# Minibinder variants against segregation and condensation protein B

This site on segregation and condensation protein B from Lactobacillaceae mixes nonpolar patches, exposed backbone groups and a strongly acidic tail. An 84-residue, two-helix binder has to cover that surface without stranding polar groups away from water. All structures and binding effects here are computed, not measured, and may be mistaken.

Target sequence: MLSNQAKVESLIFVSGNEGISITNLAHLTGLLKPAINEQLKLLEKKYNTDKNCSFELVQTGETVKFTTKKAFAPLIKSYFEAPATTTLSQAAIETLSIIAYKQPITRIDIEAIRGVKASGMIQKLIALELIKEDGRLDVPGRPILYSTTEKFLDHFGIKSLDELPPLPENEADESNDDENDPNDLMELFEKTIGKEEE

Starting binder: GAEARRIRRRIRRLRRKLERQLEGLLQTMGRYARERNGLIAAGASGAAKEKLFMFYELAITFQIAKLRLTIRRLLAAFDELARQ

Predicted starting complex, target first:
């Protein structure tokens, strides 16, 4: 169980350069806006008054985000310009990461995770020889399946896909949001009994 | 009535899923930090530390992509609830 501060903090981090609104923080956490604002004050004290911290919390209107303190901006640029960190755009790394962990996977399933069209990025990754067409899914339409290549392994310096960092056991996708939910059926049953007892 | 209650149950499930995914992201970042500190203690080269970062970059980026999908679903559920 994450604390309220950890939830708010990590959601601001995940939201990146665009930041996130206090309204959406409340929606995502289930906290009321006064509780969100209390956590924002604590986070501001944690990061903005600490002279050893390279990040600060910035609020513009209702939107909050993390940004680097002015004195650390050249350091961050130098870090990202280091040779061999990557030559791929963030969009390419996102698409590549999805294929690496979910392969073999169709374009539509990649797009479902990213929320944007992926055909151009897939063609770029094929041209770079980091992914390949790996057969077709045996369903109507027979969409192409994509997988990583041996050049992908060489690019990341690993011998096999088993060397990818294991993901934590967060069985989130097994909850089946749209499948039969026994809690829905039990709640309907309990409400029927509750009406009679009232 | 019943439609709104179903949407609220879905919101509650999606919030629990979001929390588990956030915990998972923090665990991955913690593993990266421990392994980087180990390389520093061992006097590892800058190239070895860079390779470690590239390695974890894939995992972290994938976990963030899945988190953002859950966020989109959760916010869409709130929009749907508002229309009830």
């Amino acid at each position: 169980m994450l604390s309220n501060q950890a939830k708010v903090e990590s959601l601001i981090f995940v939201s990146g350069n665009e930041g996130i609104s206090i309204t959406n923080l409340a929606h995502l956490t289930g906290l009321l806006k006064p509780a969100i604002n209390e956590q924002l004050k604590l986070l501001e004290k944690k990061y903005n008054t600490d002279k050893n911290c390279s990040f600060e919390l910035v609020q513009t209107g209702e939107t909050v985000k993390f940004t680097t303190k002015k004195a650390f901006a050249p350091l961050i640029k130098s870090y990202f310009e280091a040779p061999a960190t990557t030559t791929l755009s963030q969009a390419a790394i996102e698409t590549l990461s999805i294929i690496a962990y979910k392969q073999p996977i169709t374009r539509i399933d990649i797009e479902a995770i990213r929320g944007v069209k992926a055909s151009g990025m897939i063609q770029k990754l094929i041209a770079l020889e980091l992914i390949k067409e790996d057969g077709r899914l045996d369903v109507p339409g027979r969409p192409i399946l994509y997988s990583t290549t041996e050049k992908f392994l060489d690019h990341f310096g690993i011998k096999s896909l088993d060397e990818l960092p294991p993901l934590p056991e967060n069985e989130a996708d097994e909850s089946n949001d749209d499948e039969n939910d026994p809690n829905d059926l039990m709640e309907l049953f309990e409400k029927t009994i509750g009406k009679e007892e009232e | 009535g019943a439609e709104a209650r179903r949407i609220r149950r879905r919101i509650r499930r999606l919030r629990r899923k979001l929390e588990r995914q956030l915990e998972g992201l923090l665990q991955t970042m913690g593993r990266y930090a421990r392994e980087r500190n180990g390389l520093i203690a061992a006097g590892a080269s800058g190239a070895a530390k860079e390779k470690l970062f590239m390695f974890y970059e894939l995992a972290i980026t994938f976990q963030i992509a899945k988190l953002r999908l859950t966020i989109r679903r959760l916010l869409a559920a709130f929009d749907e609830l508002a229309r009830q």

Each variant is compared with its parent, the best design so far. Mutations are always in the binder, and target residues are identified as such.

## 1. F62I and L74W

With F62I and L74W, predicted affinity falls. I62, on helix 2, keeps the phenylalanine's neighbors but loses its backbone hydrogen bond to target S97. W74 adds target H27 to its contact with target L28, while binder L75 loses the latter. A β-branched residue, which forks close to the backbone, may sit poorly at 62, although neither mutation is isolated. Both are dropped.

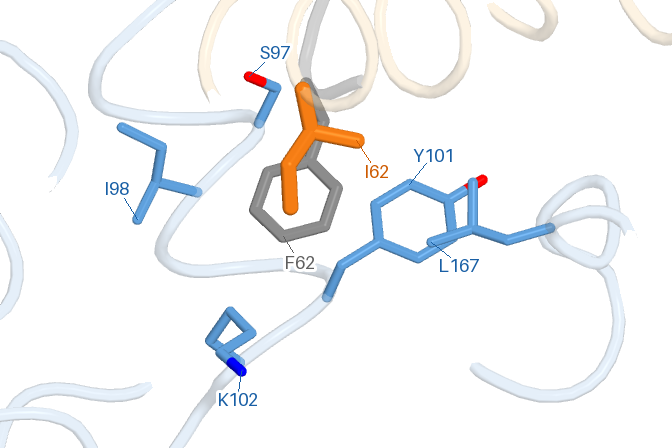
F62I beside target S97, I98 and Y101, with the old side chain gray, the new one orange and target residues blue. Here and below, any dashes link polar atoms that lie close in one sampled model; a bond that most other predictions lack is treated as absent in the text.

## 2. K17R and A59L

The variant carrying K17R and A59L ranks higher and becomes the parent. On helix 1, lysine only grazes the acidic tail, whereas arginine forms a salt bridge with target E174. On helix 2, leucine keeps alanine's contacts with target Y101 and P165 and also reaches target L167. Charge pairing, fuller nonpolar packing or both could account for the gain.

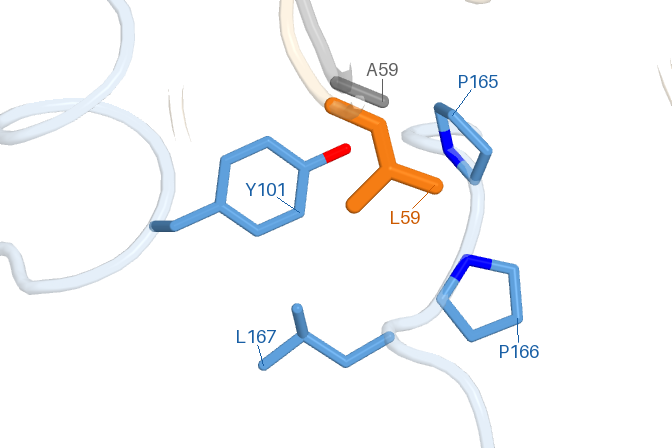
A59L with target Y101, P165, P166 and L167.

## 3. F55L, F62Y and K66M

Predicted affinity rises with F55L, F62Y and K66M, and all three are carried forward. L55 trades target E163 and L164 for target F156, while Y62 keeps the phenylalanine's contacts. M66 gives up salt bridges to target E171 and E174 and lies against target I113. A better nonpolar fit may outweigh those lost charge pairs, but the credit cannot be divided.

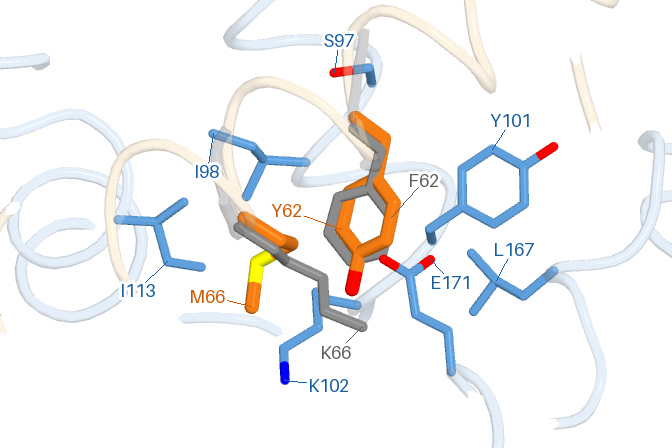
F62Y and K66M among target S97, Y101, I113 and E171.

## 4. E19L, E23Q and I64M

E19L, E23Q and I64M leave the rank about the same, so the parent stays. Replacing the glutamates removes a salt bridge to target K7 and hydrogen bonds to the backbone of target M1 and L2. M64 settles against target F13 and V14, which isoleucine only brushes, perhaps offsetting the polar losses.

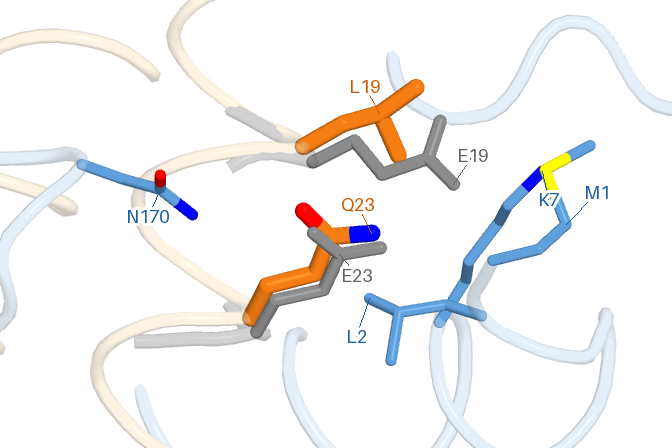
E23Q and E19L near target M1, L2 and K7.

## 5. G24L, L59F and Q63F

The combination of G24L, L59F and Q63F is predicted to bind more weakly and is set aside. F63 loses glutamine's hydrogen bond to target E171 and its packing against target P168. L24 finds no lasting partner, and F59 reaches nothing beyond leucine's neighbors. The added bulk appears to buy nothing.

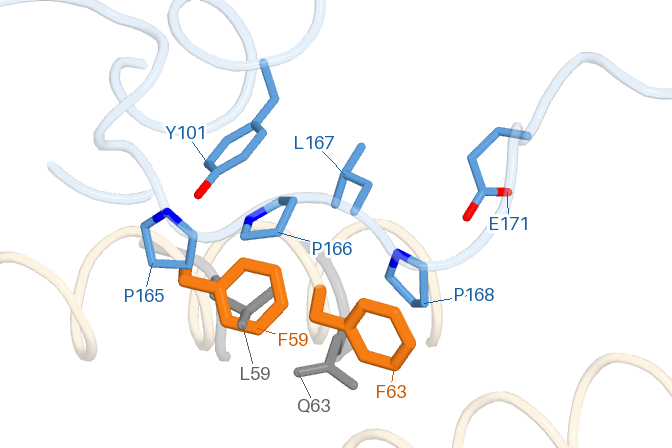
L59F and Q63F with target Y101, P165, P168 and E171.

## 6. R10L and L74I

Predicted affinity hardly moves with R10L and L74I, and neither is kept. Position 10 exchanges a salt bridge to target D178 for nonpolar contact with target L185 and L188, and binder R9 loses its salt bridges too. I74 still meets target L28. The tail seems to offer alternative contacts of similar value.

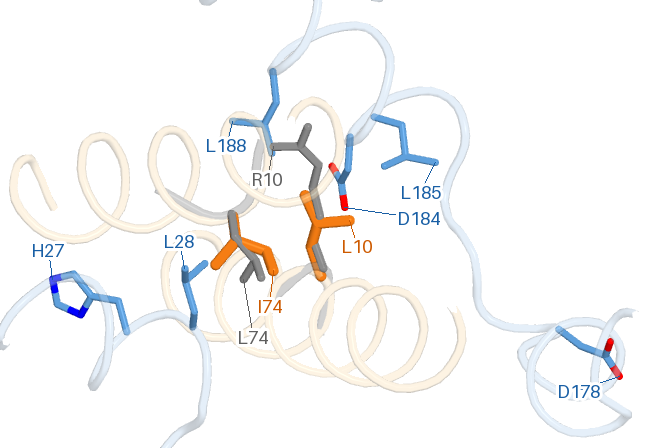
R10L and L74I with target L28, D178, L185 and L188.

## 7. Q21H, G24Y and Q27F

With Q21H, G24Y and Q27F, the variant ranks level with the parent, which stays. Y24 lies along target P168, N170 and E171 and hydrogen-bonds to target E174, while F27 meets target P168. H21 largely lets go of target E171, and some contacts elsewhere disappear, possibly cancelling the gains.

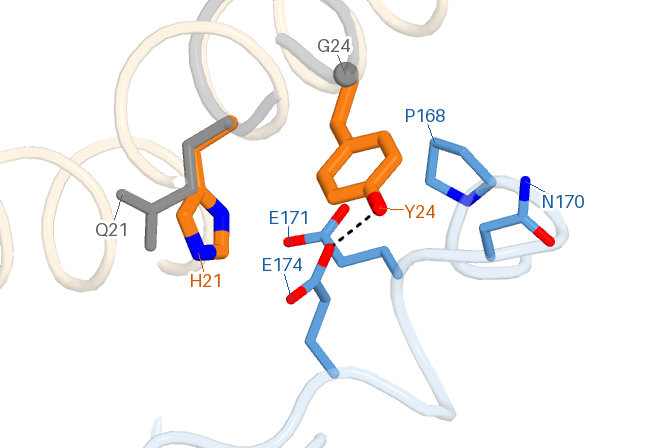
G24Y and Q21H beside target P168, N170, E171 and E174.

## 8. R15I and Y62V

The R15I and Y62V variant ranks lower and is discarded. I15 cannot replace arginine's hydrogen bond to the backbone of target H27. V62 loses the backbone hydrogen bond to target S97 and contact with target K102 and L167, and the binder shifts position. As in variant 1, β-branching at 62 is a suspect, though R15I may contribute.

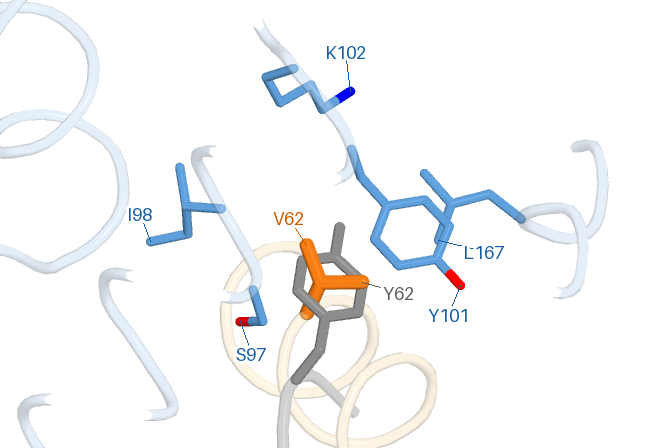
Y62V among target S97, Y101, K102 and L167.

## 9. L55R, R68K and F78L

L55R, R68K and F78L make little difference to predicted affinity and are not retained. R55 preserves leucine's packing, presumably through its nonpolar stem, and hydrogen-bonds to the backbone of target F156 and G157. K68 loses a hydrogen bond to the backbone of target V14, while L78 still rests on target H27.

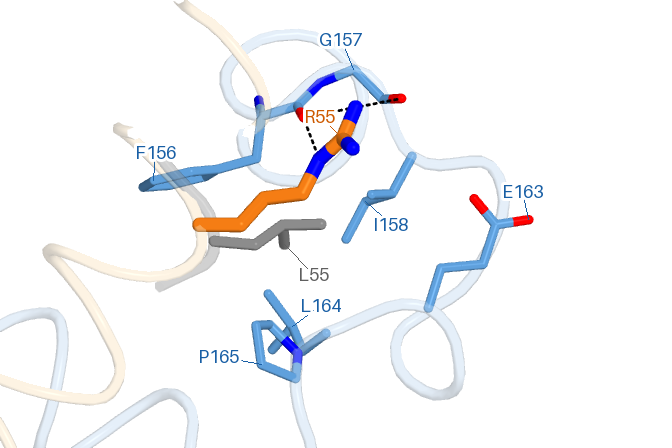
L55R with target F156, G157, I158 and P165.

## 10. E19D, E50Q and L59A

The rank holds with E19D, E50Q and L59A, leaving the parent in place. D19 keeps the salt bridge to target K7, and Q50 gains a hydrogen bond to the backbone of target A84. A59 no longer reaches target L167, but binder Q63 now does, which may compensate.

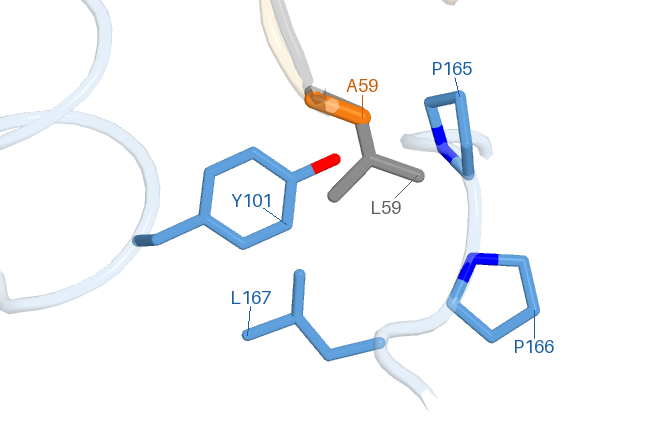
L59A beside target Y101, P165 and L167.

## 11. R10N, L18F and R72I

Together, R10N, L18F and R72I lower predicted affinity and are dropped. N10 loses the salt bridge to target D178, and F18 keeps target L11 but leaves target L28. I72 cannot make arginine's hydrogen bonds to the backbone of target A112 and I113. Binder R13 also loses salt bridges, so the cost may be cumulative.

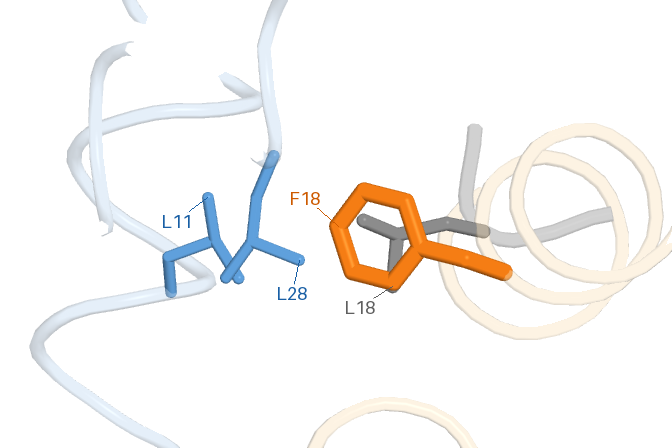
L18F with target L11 and L28.

## 12. Y56F and L58R

The variant with Y56F and L58R ranks far lower and is rejected. F56 still touches target P165. Leucine at 58 nestles among target L96, S97, Y101, F152 and F156, and arginine retains only the last of these. Binder Y62 also loses its backbone hydrogen bond. The likeliest cause is putting a charge into a largely nonpolar pocket, although L58R is not tested alone.

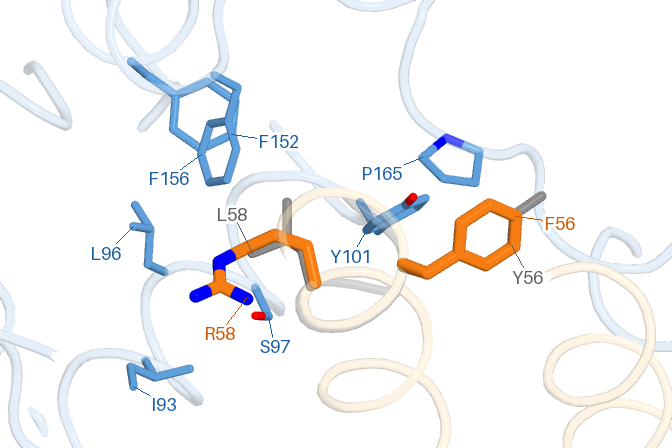
L58R and Y56F among target L96, Y101, F152, F156 and P165.

## 13. R6M and R72K

R6M and R72K give a variant predicted to bind about as tightly as the parent, which remains. Position 6 has little contact either way. K72 loses the hydrogen bonds to the backbone of target A112 and I113, suggesting that their loss alone does not explain variant 11.

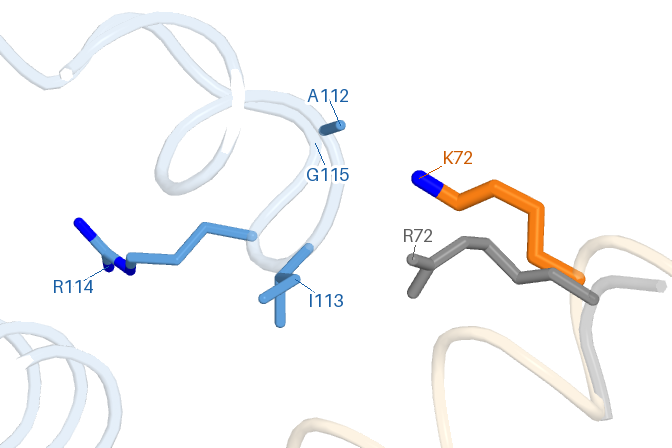
R72K near target A112, I113 and G115.

## 14. L14Q, E23I and L75Q

No clear change in rank follows L14Q, E23I and L75Q, and none is adopted. I23 stays against target L2 without glutamate's hydrogen bonds. Q75 withdraws from target H27 and L28, and position 14 remains marginal. These contacts toward the edge of the site appear dispensable.

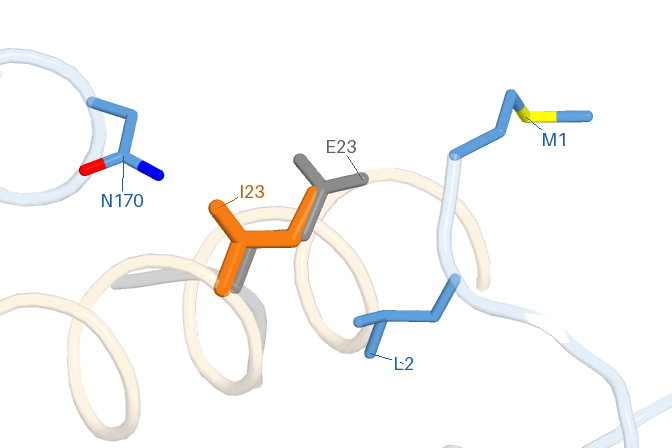
E23I beside target M1, L2 and N170.

## 15. L18V and R73Y

Predicted affinity stays level with L18V and R73Y, so the parent is unchanged. The shorter V18 gives up most of leucine's packing against target L11 and L28. Y73 reaches target L185 and F189, where arginine has no stable partner. One nonpolar patch may be substituting for another.

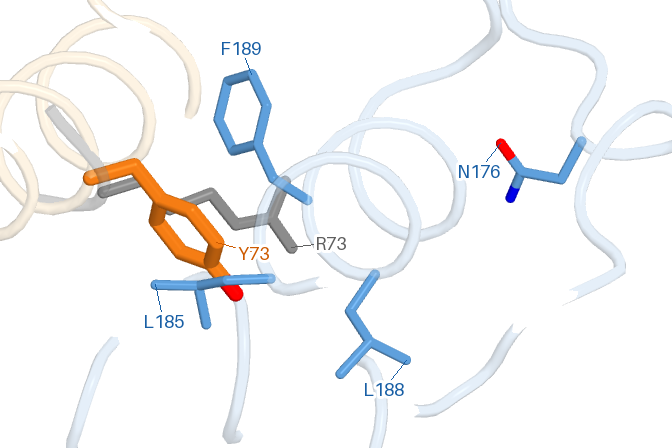
R73Y with target L185, L188 and F189.

## 16. R17K, R36M and L74E

The R17K, R36M and L74E variant ranks alongside the parent and does not replace it. K17 loses salt bridges to target E174 and D177, M36 stays off the interface, and E74 still touches target L28. Each mutation from variant 2 has now been reversed without clear cost, albeit among other changes, so that gain remains unassigned.

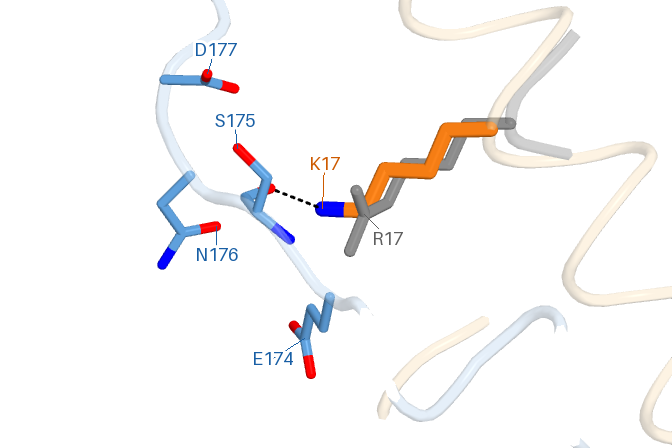
R17K near target E174, S175 and D177.

## 17. R10Q and Y62K

R10Q and Y62K leave predicted affinity much as it is and are not kept. Q10 loses the salt bridge to target D178. K62 loses target I98 but keeps tyrosine's other neighbors and the backbone hydrogen bond to target S97. An aromatic ring seems unnecessary here.

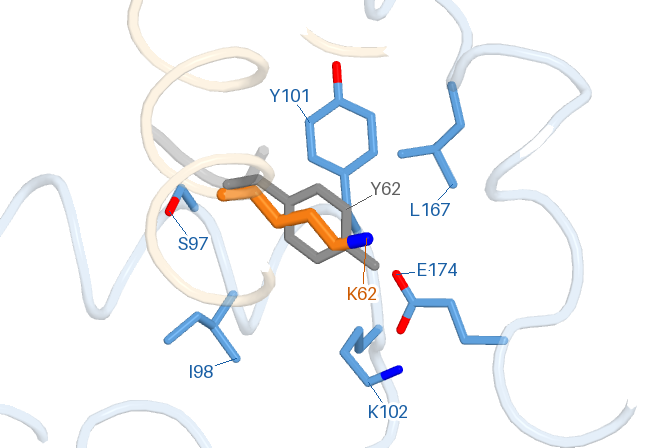
Y62K among target S97, Y101, K102 and L167.

## 18. L26V and Y62A

With L26V and Y62A, the rank is essentially unchanged and the parent stays. V26 only skims target L2. A62 loses target I98, K102 and L167 yet retains the backbone hydrogen bond to target S97. Both β-branched residues lose that bond, so backbone geometry may matter more than size at 62.

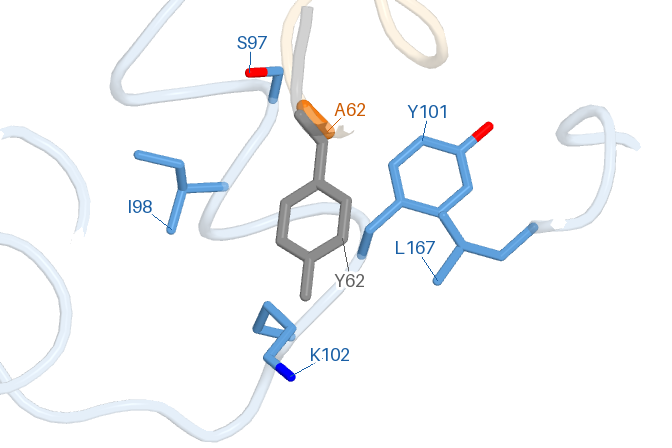
Y62A with target S97, I98, Y101 and L167.

## The best design

Variant 3 is the best overall. It carries K17R, F55L, A59L, F62Y and K66M, ranks far higher than the start, and has a confidently predicted interface.

Final binder: GAEARRIRRRIRRLRRRLERQLEGLLQTMGRYARERNGLIAAGASGAAKEKLFMLYELLITYQIAMLRLTIRRLLAAFDELARQ

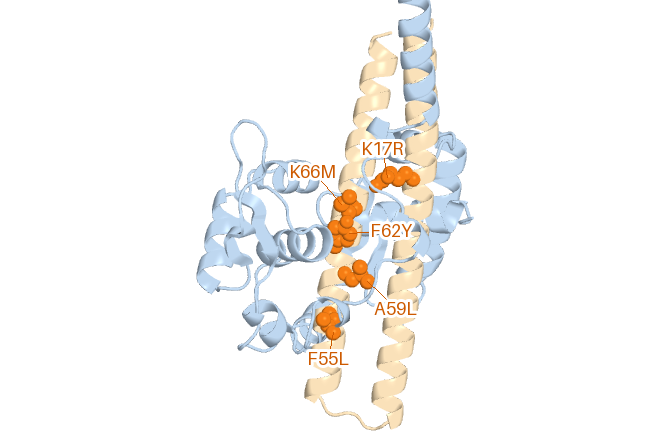
The final complex, with the target pale blue, the binder pale orange and side chains that differ from the start as orange spheres.

## What the predictions favor

The predictions favor a nonpolar face on helix 2, centered on leucine at 58 in the pocket lined by target L96, Y101, F152 and F156. L55, L59 and M66 extend that face in the best design, though arginine at 55 and alanine at 59 are tolerated. Position 62 accepts aromatic residues, lysine or alanine, all of which preserve its backbone hydrogen bond to target S97. On helix 1, arginines complement the acidic tail, with those at 10 and 17 individually replaceable.

Because mutations come in groups, the cautions are inferences. The strongest is against arginine at 58, followed by valine or isoleucine at 62. The predictions also disfavor adding bulky nonpolar residues at 24, 59 and 63 together, or removing the arginines at 10 and 72 while enlarging residue 18.